Designing a minibinder for the C-terminal domain of the RNA polymerase alpha chain

A surface that mixes leucines and a cysteine with threonines, charged side chains and exposed loop backbone poses a chemical problem: a binder has to cover the nonpolar groups without leaving the polar ones buried and unpaired. The site studied here, on the C-terminal domain of the Paenibacillus RNA polymerase alpha chain, was such a surface.

Target sequence: MSLSTRDTLPLMSYIDIDRSLYPKSIHTLRLRTTRNPKSISRILNSLHDSNYVTIGDLMKASLTELLCLRNFGVTGQTIVIELLEAHAKSRV

Starting binder, 94 residues: SRRERRLLRRAIRRLRRLMRRGRALMRKLLREGKTPAGERSLARLARSVQRAMDVAGEIAQRWKGRNRDARRAADEVVAYFRAYRRALEAWEAQ

A model of the two together, with the target as the first chain:
């Protein structure tokens, strides 16, 4: 099993979210998802409890960093990417 | 297996060496401030953090769900990344 090159880069280096959103709570990310609200709450609460309080806090982190959190795995990584991409200015 | 435990121990030792180096570079960076020496220390710190991130990612992917030592190492890495971001914030505020 190998790591993707971008997994160790800050999320902001490849997800283009308007900097005006960075001060906002990570719970703002739930506004553009159709996923089960309980799953979203679990992920966002876990991030908040680990001091990823704002969207900016999350954007400065890497997927590898998030994988090291106690109650956060590959599914959490997938959900975080999906949530952020729903708010991105452009997606490739 | 005994081979996998040996590989994990080696990875954790390497990770801890990298984190010790990174913490020393954080202190040096803050002492040097916004100077050419500080900029060089920042570059060295970034490389050390990247290497630690690579090793930590491997440990987490392969062993975190299966081994208490790997979970403990992951906790240490989380603390290390927090220290790194605090050092960067402090340095930038100068």
């Amino acid at each position: 099993m190998s790591l993707s090159t971008r997994d160790t880069l800050p999320l902001m280096s490849y997800i283009d979210i308007d900097r005006s959103l960075y001060p906002k709570s990570i719970h703002t990310l739930r506004l553009r998802t159709t996923r089960n609200p309980k799953s979203i709450s679990r992920i966002l609460n876990s991030l908040h409890d680990s001091n990823y309080v704002t969207i900016g806090d999350l954007m400065k982190a890497s997927l590898t960093e998030l994988l090291c959190l106690r109650n956060f795995g590959v599914t959490g990584q997938t959900i975080v990417i999906e949530l952020l991409e729903a708010h991105a200015k452009s997606r490739v | 297996s005994r081979r996998e435990r040996r590989l994990l121990r080696r990875a954790i030792r390497r990770l801890r060496r990298l984190m010790r180096r990174g913490r020393a570079l954080m202190r040096k960076l803050l002492r040097e401030g916004k100077t050419p020496a500080g900029e060089r220390s920042l570059a060295r710190l970034a490389r050390s953090v990247q290497r630690a991130m690579d090793v930590a990612g491997e440990i987490a992917q392969r062993w975190k769900g299966r081994n208490r030592d790997a979970r403990r190492a992951a906790d240490e890495v989380v603390a290390y990344f927090r220290a790194y971001r605090r050092a960067l914030e402090a340095w930038e505020a100068q």

All structures and effects described here came from a structure prediction model, and real binding may differ.

1. The swap R85L replaced an arginine in the binder's third helix that formed a salt bridge with target E65. The design was a poorer predicted binder than the start. It could not be placed reliably on the target, probably because leucine cannot pair with a carboxylate.

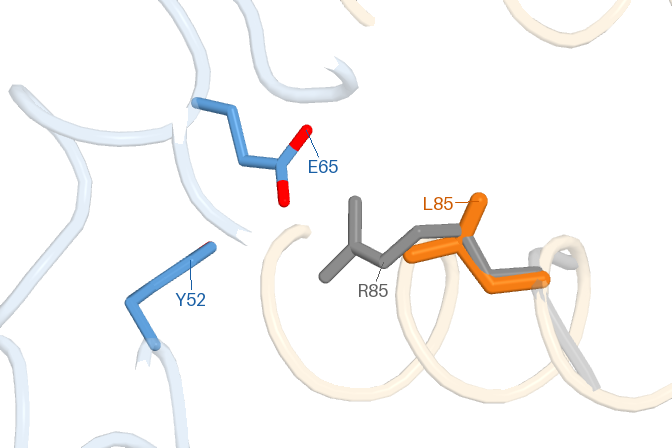
R85L laid onto the earlier design's pose near target Y52 and E65, with the old side chain gray, the new one orange and target residues blue. Here and below, any dashes link polar atoms that lie close in one sampled model; the text goes by what most predictions agree on, which may be fewer bonds.

2. In the binder's second helix, M53 lay against target T8 and T64, and M53Y put an aromatic ring there. Predicted affinity decreased. No dependable pose emerged, and the rigid ring may have been too bulky for the space beside the threonines.

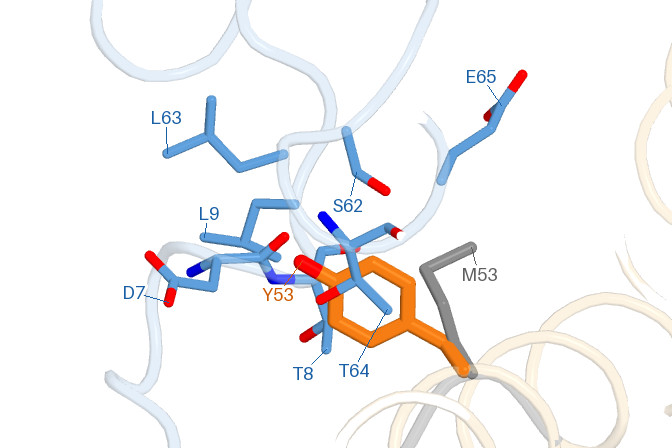
M53Y superimposed on the earlier pose, with target residues including T8 and T64.

3. This design combined E58K and A60G in the second helix. Binder E58 had no steady partner on the target, while A60 rested on target L67. The pair was predicted to weaken binding, and the docking became uncertain. Glycine removes a methyl group and tends to destabilize helices, although the charge reversal could also have contributed.

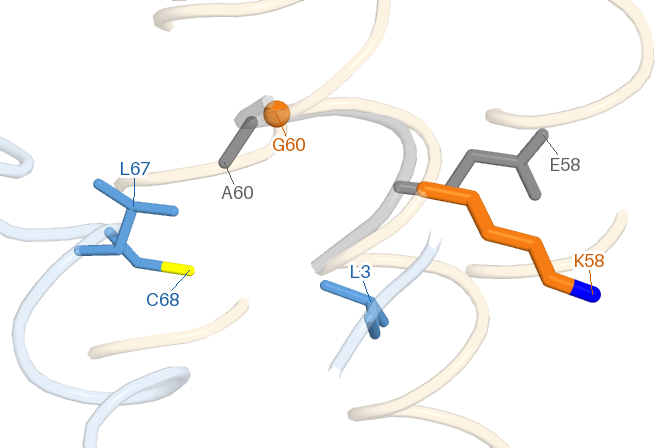
A60G and E58K laid onto the earlier pose, with target L3, L67 and C68.

4. F81Y added a hydroxyl to a third-helix ring that lay against target E65. The result was a predicted loss, with no well-defined complex. Perhaps the site had no room for the hydroxyl, or could not repay the cost of stripping its water away.

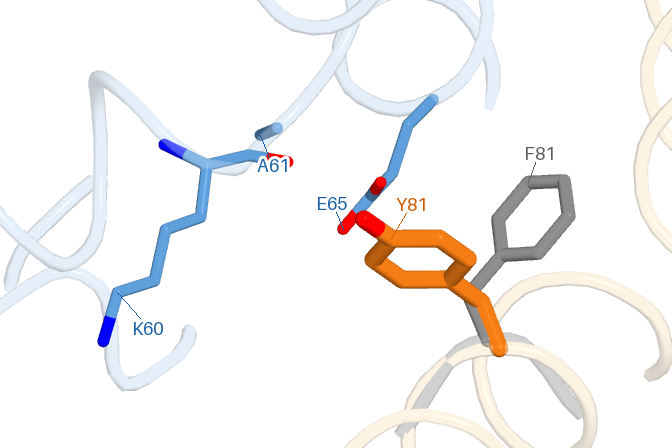
F81Y overlaid on the earlier pose beside target K60, A61 and E65.

5. A60L enlarged the binder alanine that touched target L67. This made a poorer predicted binder, whose position on the target was unresolved. The helix probably approached the target too closely here to admit leucine.

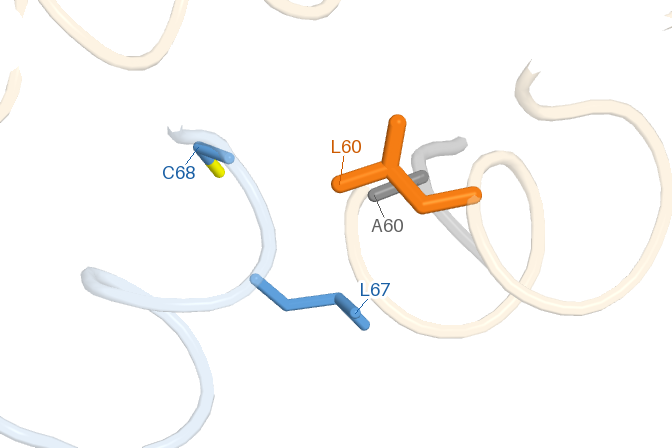
A60L with target L67 and C68.

6. Q50, in the binder's second helix, made a hydrogen bond to target T8, and Q50L exchanged its amide for hydrocarbon. Predicted affinity fell. The model found no trustworthy arrangement, plausibly because leucine offered the threonine no polar partner.

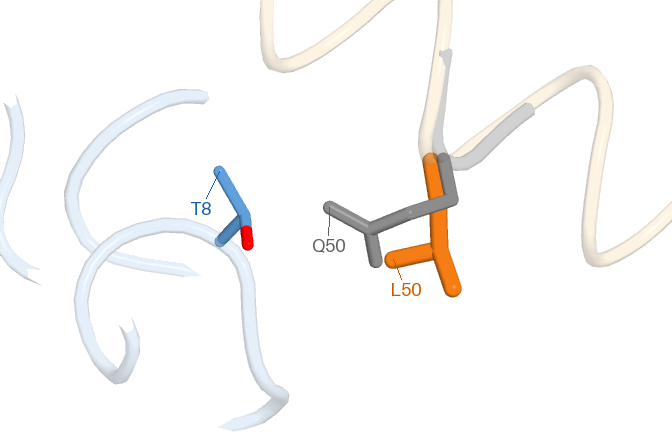
Q50L laid onto the earlier pose next to target T8.

7. R85Y put tyrosine in place of the binder arginine that paired with target E65. The swap was predicted to weaken binding and left the pose in doubt. As with leucine, the likely cost was the missing positive charge, which a hydroxyl could not replace.

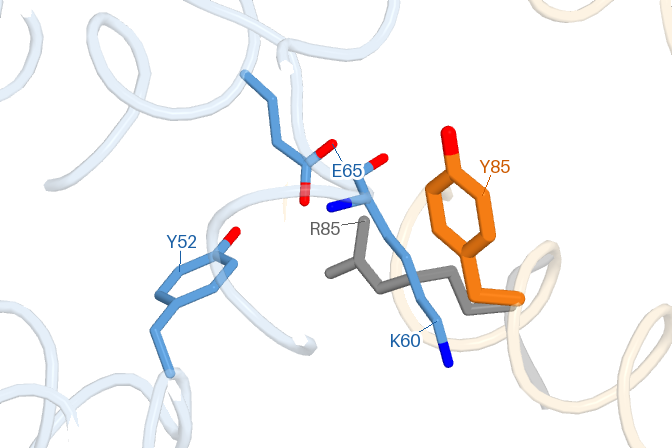
R85Y superimposed on the earlier pose, with target Y52, K60 and E65.

8. M53S and D75S introduced two serines, replacing the methionine against target T8 and T64 and a third-helix aspartate that formed a salt bridge with target R70. They gave a predicted loss, so the start remained the best design so far. No reliable contacts could be read. Removing the salt bridge was a plausible cause, but the two effects could not be separated.

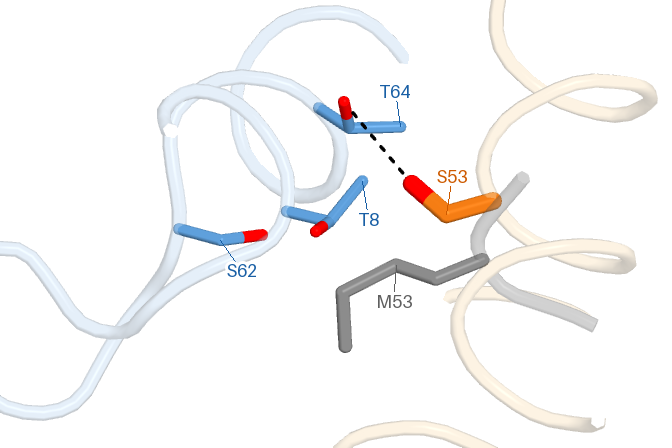
M53S with target T8, S62 and T64.

9. M53S was next paired with Q61L, also in the second helix. The methionine had contacted target T8 and T64, whereas the glutamine only grazed target L67. Predicted affinity increased greatly, and this became the best design so far. Binder S53 still touched T8, L61 lay against target M1 and L67, and A60 gained contact with target C68. Better nonpolar coverage of L67, perhaps helped by less bulk at position 53, could explain the gain, though neither swap was tested alone.

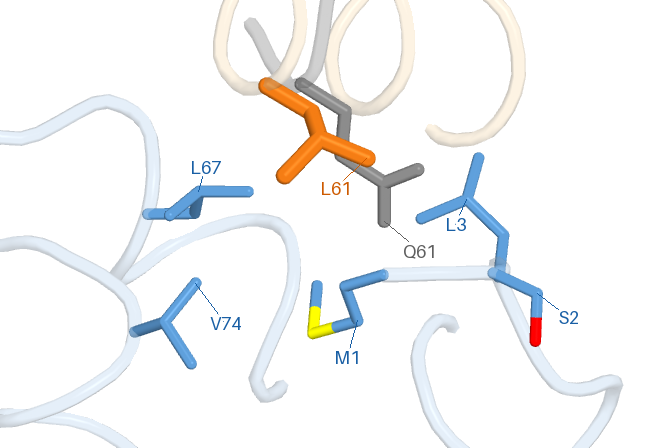
Q61L with target M1, S2, L3, L67 and V74.

10. With both swaps carried forward, Y84F removed the hydroxyl from a third-helix tyrosine that made no consistent target contact. The design was a poorer predicted binder. F84 also lacked a steady contact, and binder A60 lost its contact with target C68. The effect was presumably indirect, since nothing at position 84 explained it.

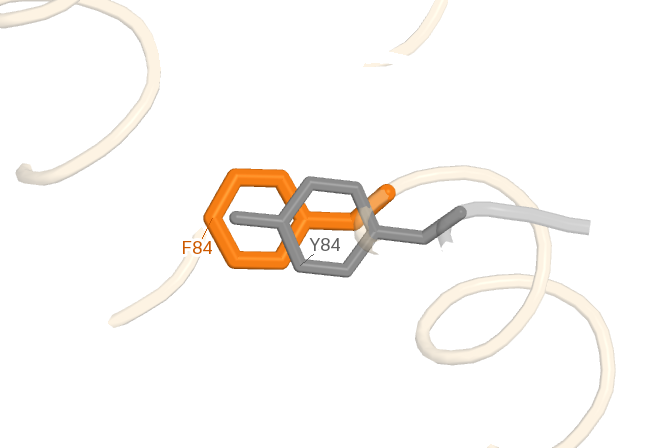
Y84F, with no target residue near enough to draw.

11. S53D placed a carboxylate where the binder's serine touched target T8. A large predicted loss followed, and the binder no longer had a clear placement. Partly burying a charge was probably costly in a space that had also seemed too tight for tyrosine.

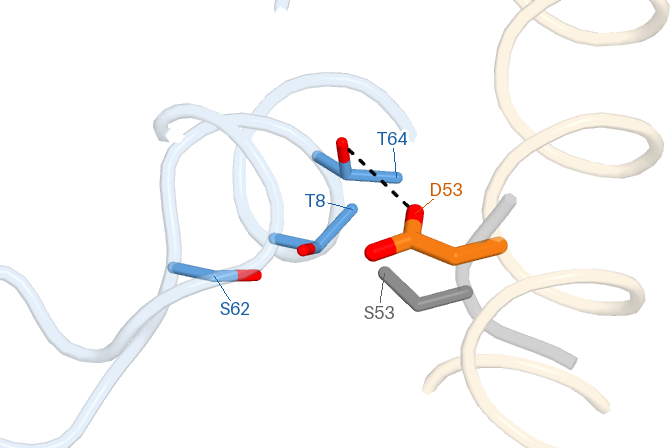
S53D beside target T8, S62 and T64.

12. D54H and A60W changed two second-helix residues: an aspartate that only brushed target L3 and T8, and the alanine against target L67 and C68. Predicted affinity decreased sharply, with no convincing pose. Crowding by tryptophan would agree with the A60L result, although the histidine may have played a part.

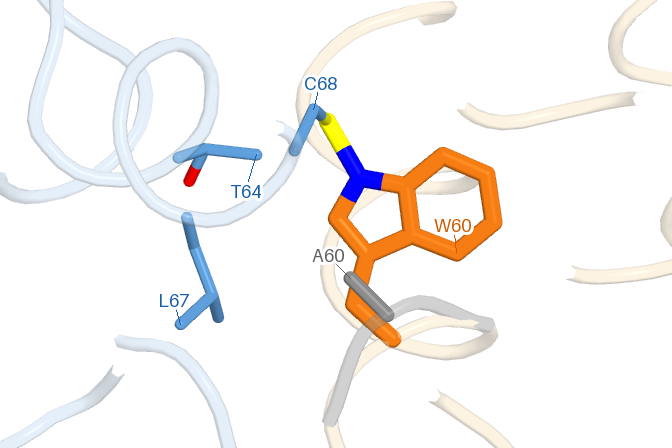
A60W with target T64, L67 and C68.

13. V77F enlarged a third-helix valine that sat against target C68. The swap was predicted to strengthen binding and was kept. F77 reached target T64 as well as C68. Elsewhere, binder R71 met target R70, F81 met target S62, and R82 formed a hydrogen bond to target Y52. The ring probably filled space that valine had left open.

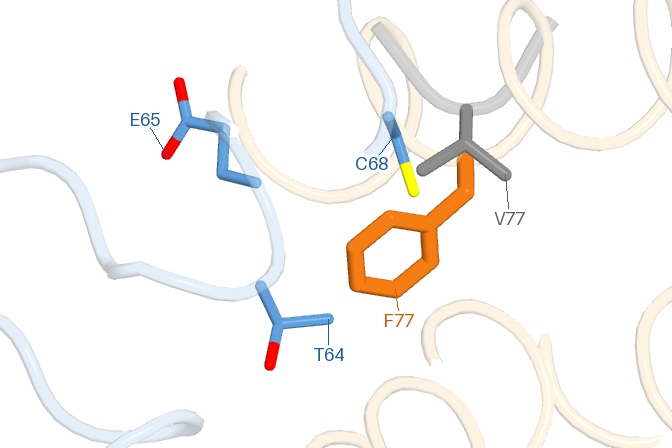
V77F with target T64, E65 and C68.

14. F81M put a flexible thioether in place of the binder ring that now contacted target S62 and E65. This was a better predicted binder and became the best design so far. M81 touched only E65. Binder F77 lost target T64, and R82 lost both its hydrogen bond to target Y52 and a salt bridge with E65. The contacts therefore did not explain the gain, though methionine may have fitted more easily one helical turn from F77.

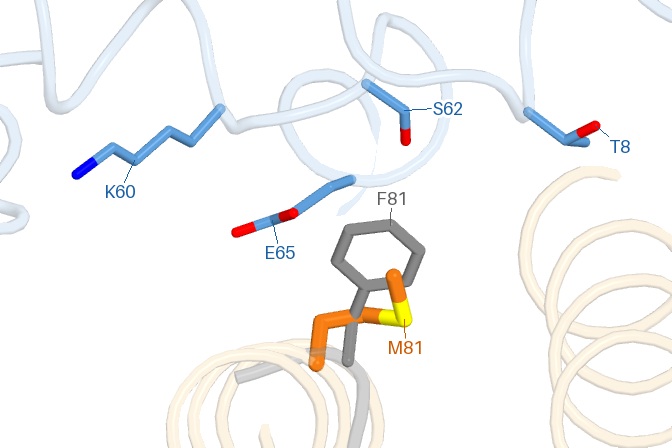
F81M with target T8, K60, S62 and E65.

15. R21Q neutralized an arginine in the binder's first helix that had no lasting target contact. Predicted affinity was essentially unchanged, and the swap was not kept. Binder K64 picked up a contact with target C68, but Q21 stayed off the interface, which probably explained the indifference.

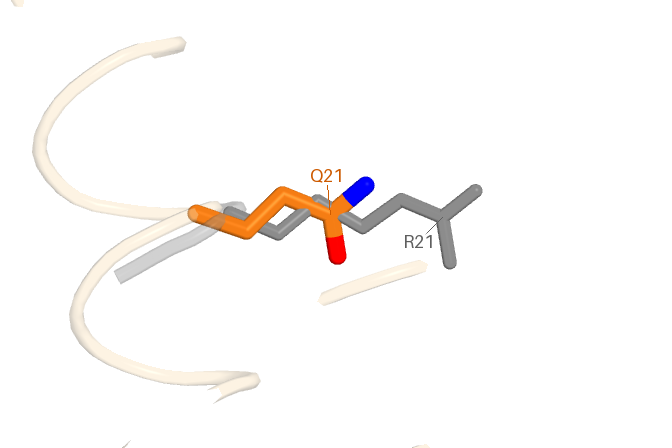
R21Q, with no target residue within drawing distance.

16. M81N exchanged the binder methionine resting on target E65 for a shorter, polar amide. It was predicted to weaken binding greatly. N81 did form a hydrogen bond to E65, and binder L61 picked up target M1 again, but R85 stopped lying against target K60. Taken with F81Y, this suggested that nonpolar packing was worth more at position 81 than a hydrogen bond.

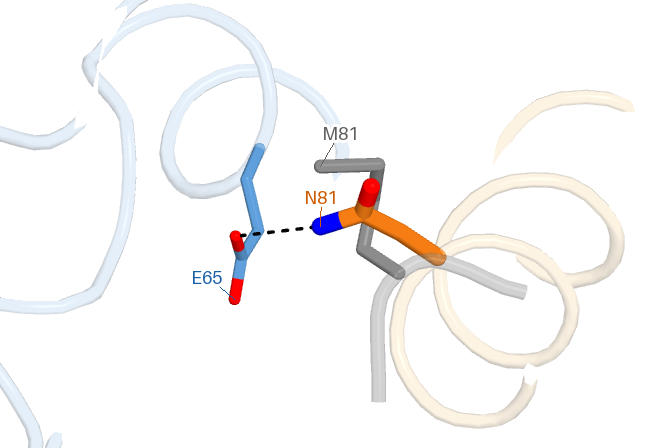
M81N beside target E65.

17. A56E and R85D added two acids to the binder. A56, in the second helix, had scarcely reached target C68, while R85 paired with target E65, lay against target K60 and hydrogen-bonded to its backbone. The design was a far poorer predicted binder, without a settled pose. Repulsion between D85 and E65 would fit the earlier losses on removing this arginine, but E56 could also have interfered.

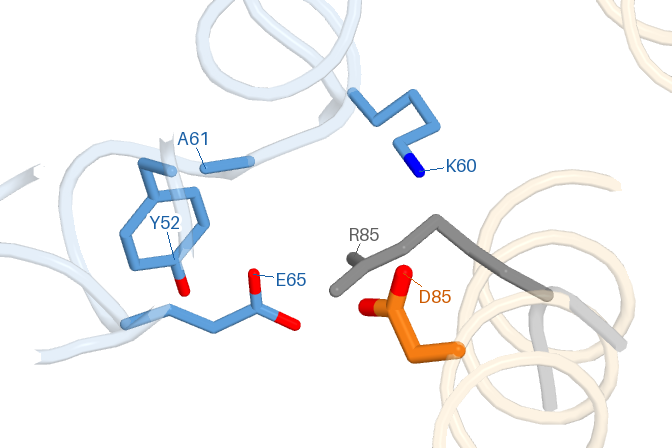
R85D with target Y52, K60, A61 and E65.

The best design overall was design 14, which carried M53S, Q61L, V77F and F81M. It was a far better predicted binder than the start, and its interface was modelled with confidence.

Final sequence: SRRERRLLRRAIRRLRRLMRRGRALMRKLLREGKTPAGERSLARLARSVQRASDVAGEIALRWKGRNRDARRAADEFVAYMRAYRRALEAWEAQ

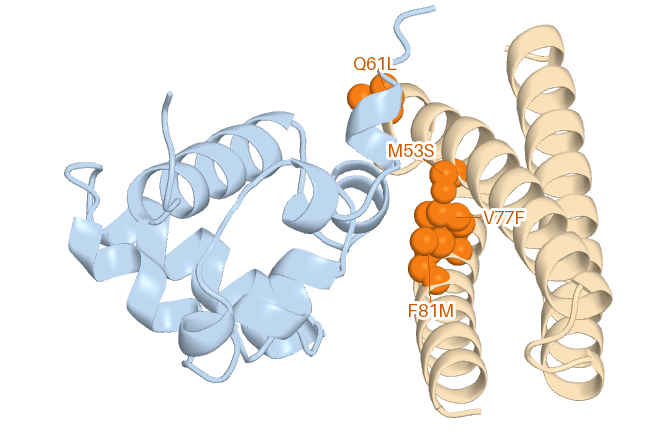
The whole final complex, with the target pale blue, the binder pale orange and the side chains that differ from the start as orange spheres.

The predictions favored a nonpolar binder face over target L67, C68 and L69. It was built from small alanines at positions 60 and 74, leucine at 61, phenylalanine at 77 and valine at 78. Nearby, they favored flexible, nonpolar methionine at 81 against target E65 and, in combination with L61, a small neutral serine at 53 against target T8.

Polar contacts surrounded this face. Binder Q50 supplied a hydrogen bond to target T8, and R85 supplied a positive charge for target E65. Binder K64 bonded to the backbone of target L67, L69 and F72, R71 to that of C68, and R82 to that of S50, although these binder positions were never varied. The predictions argued against bulk at 60, an aromatic ring or an acid at 53, polar groups at 81, and giving up Q50, R85 or the hydroxyl of Y84.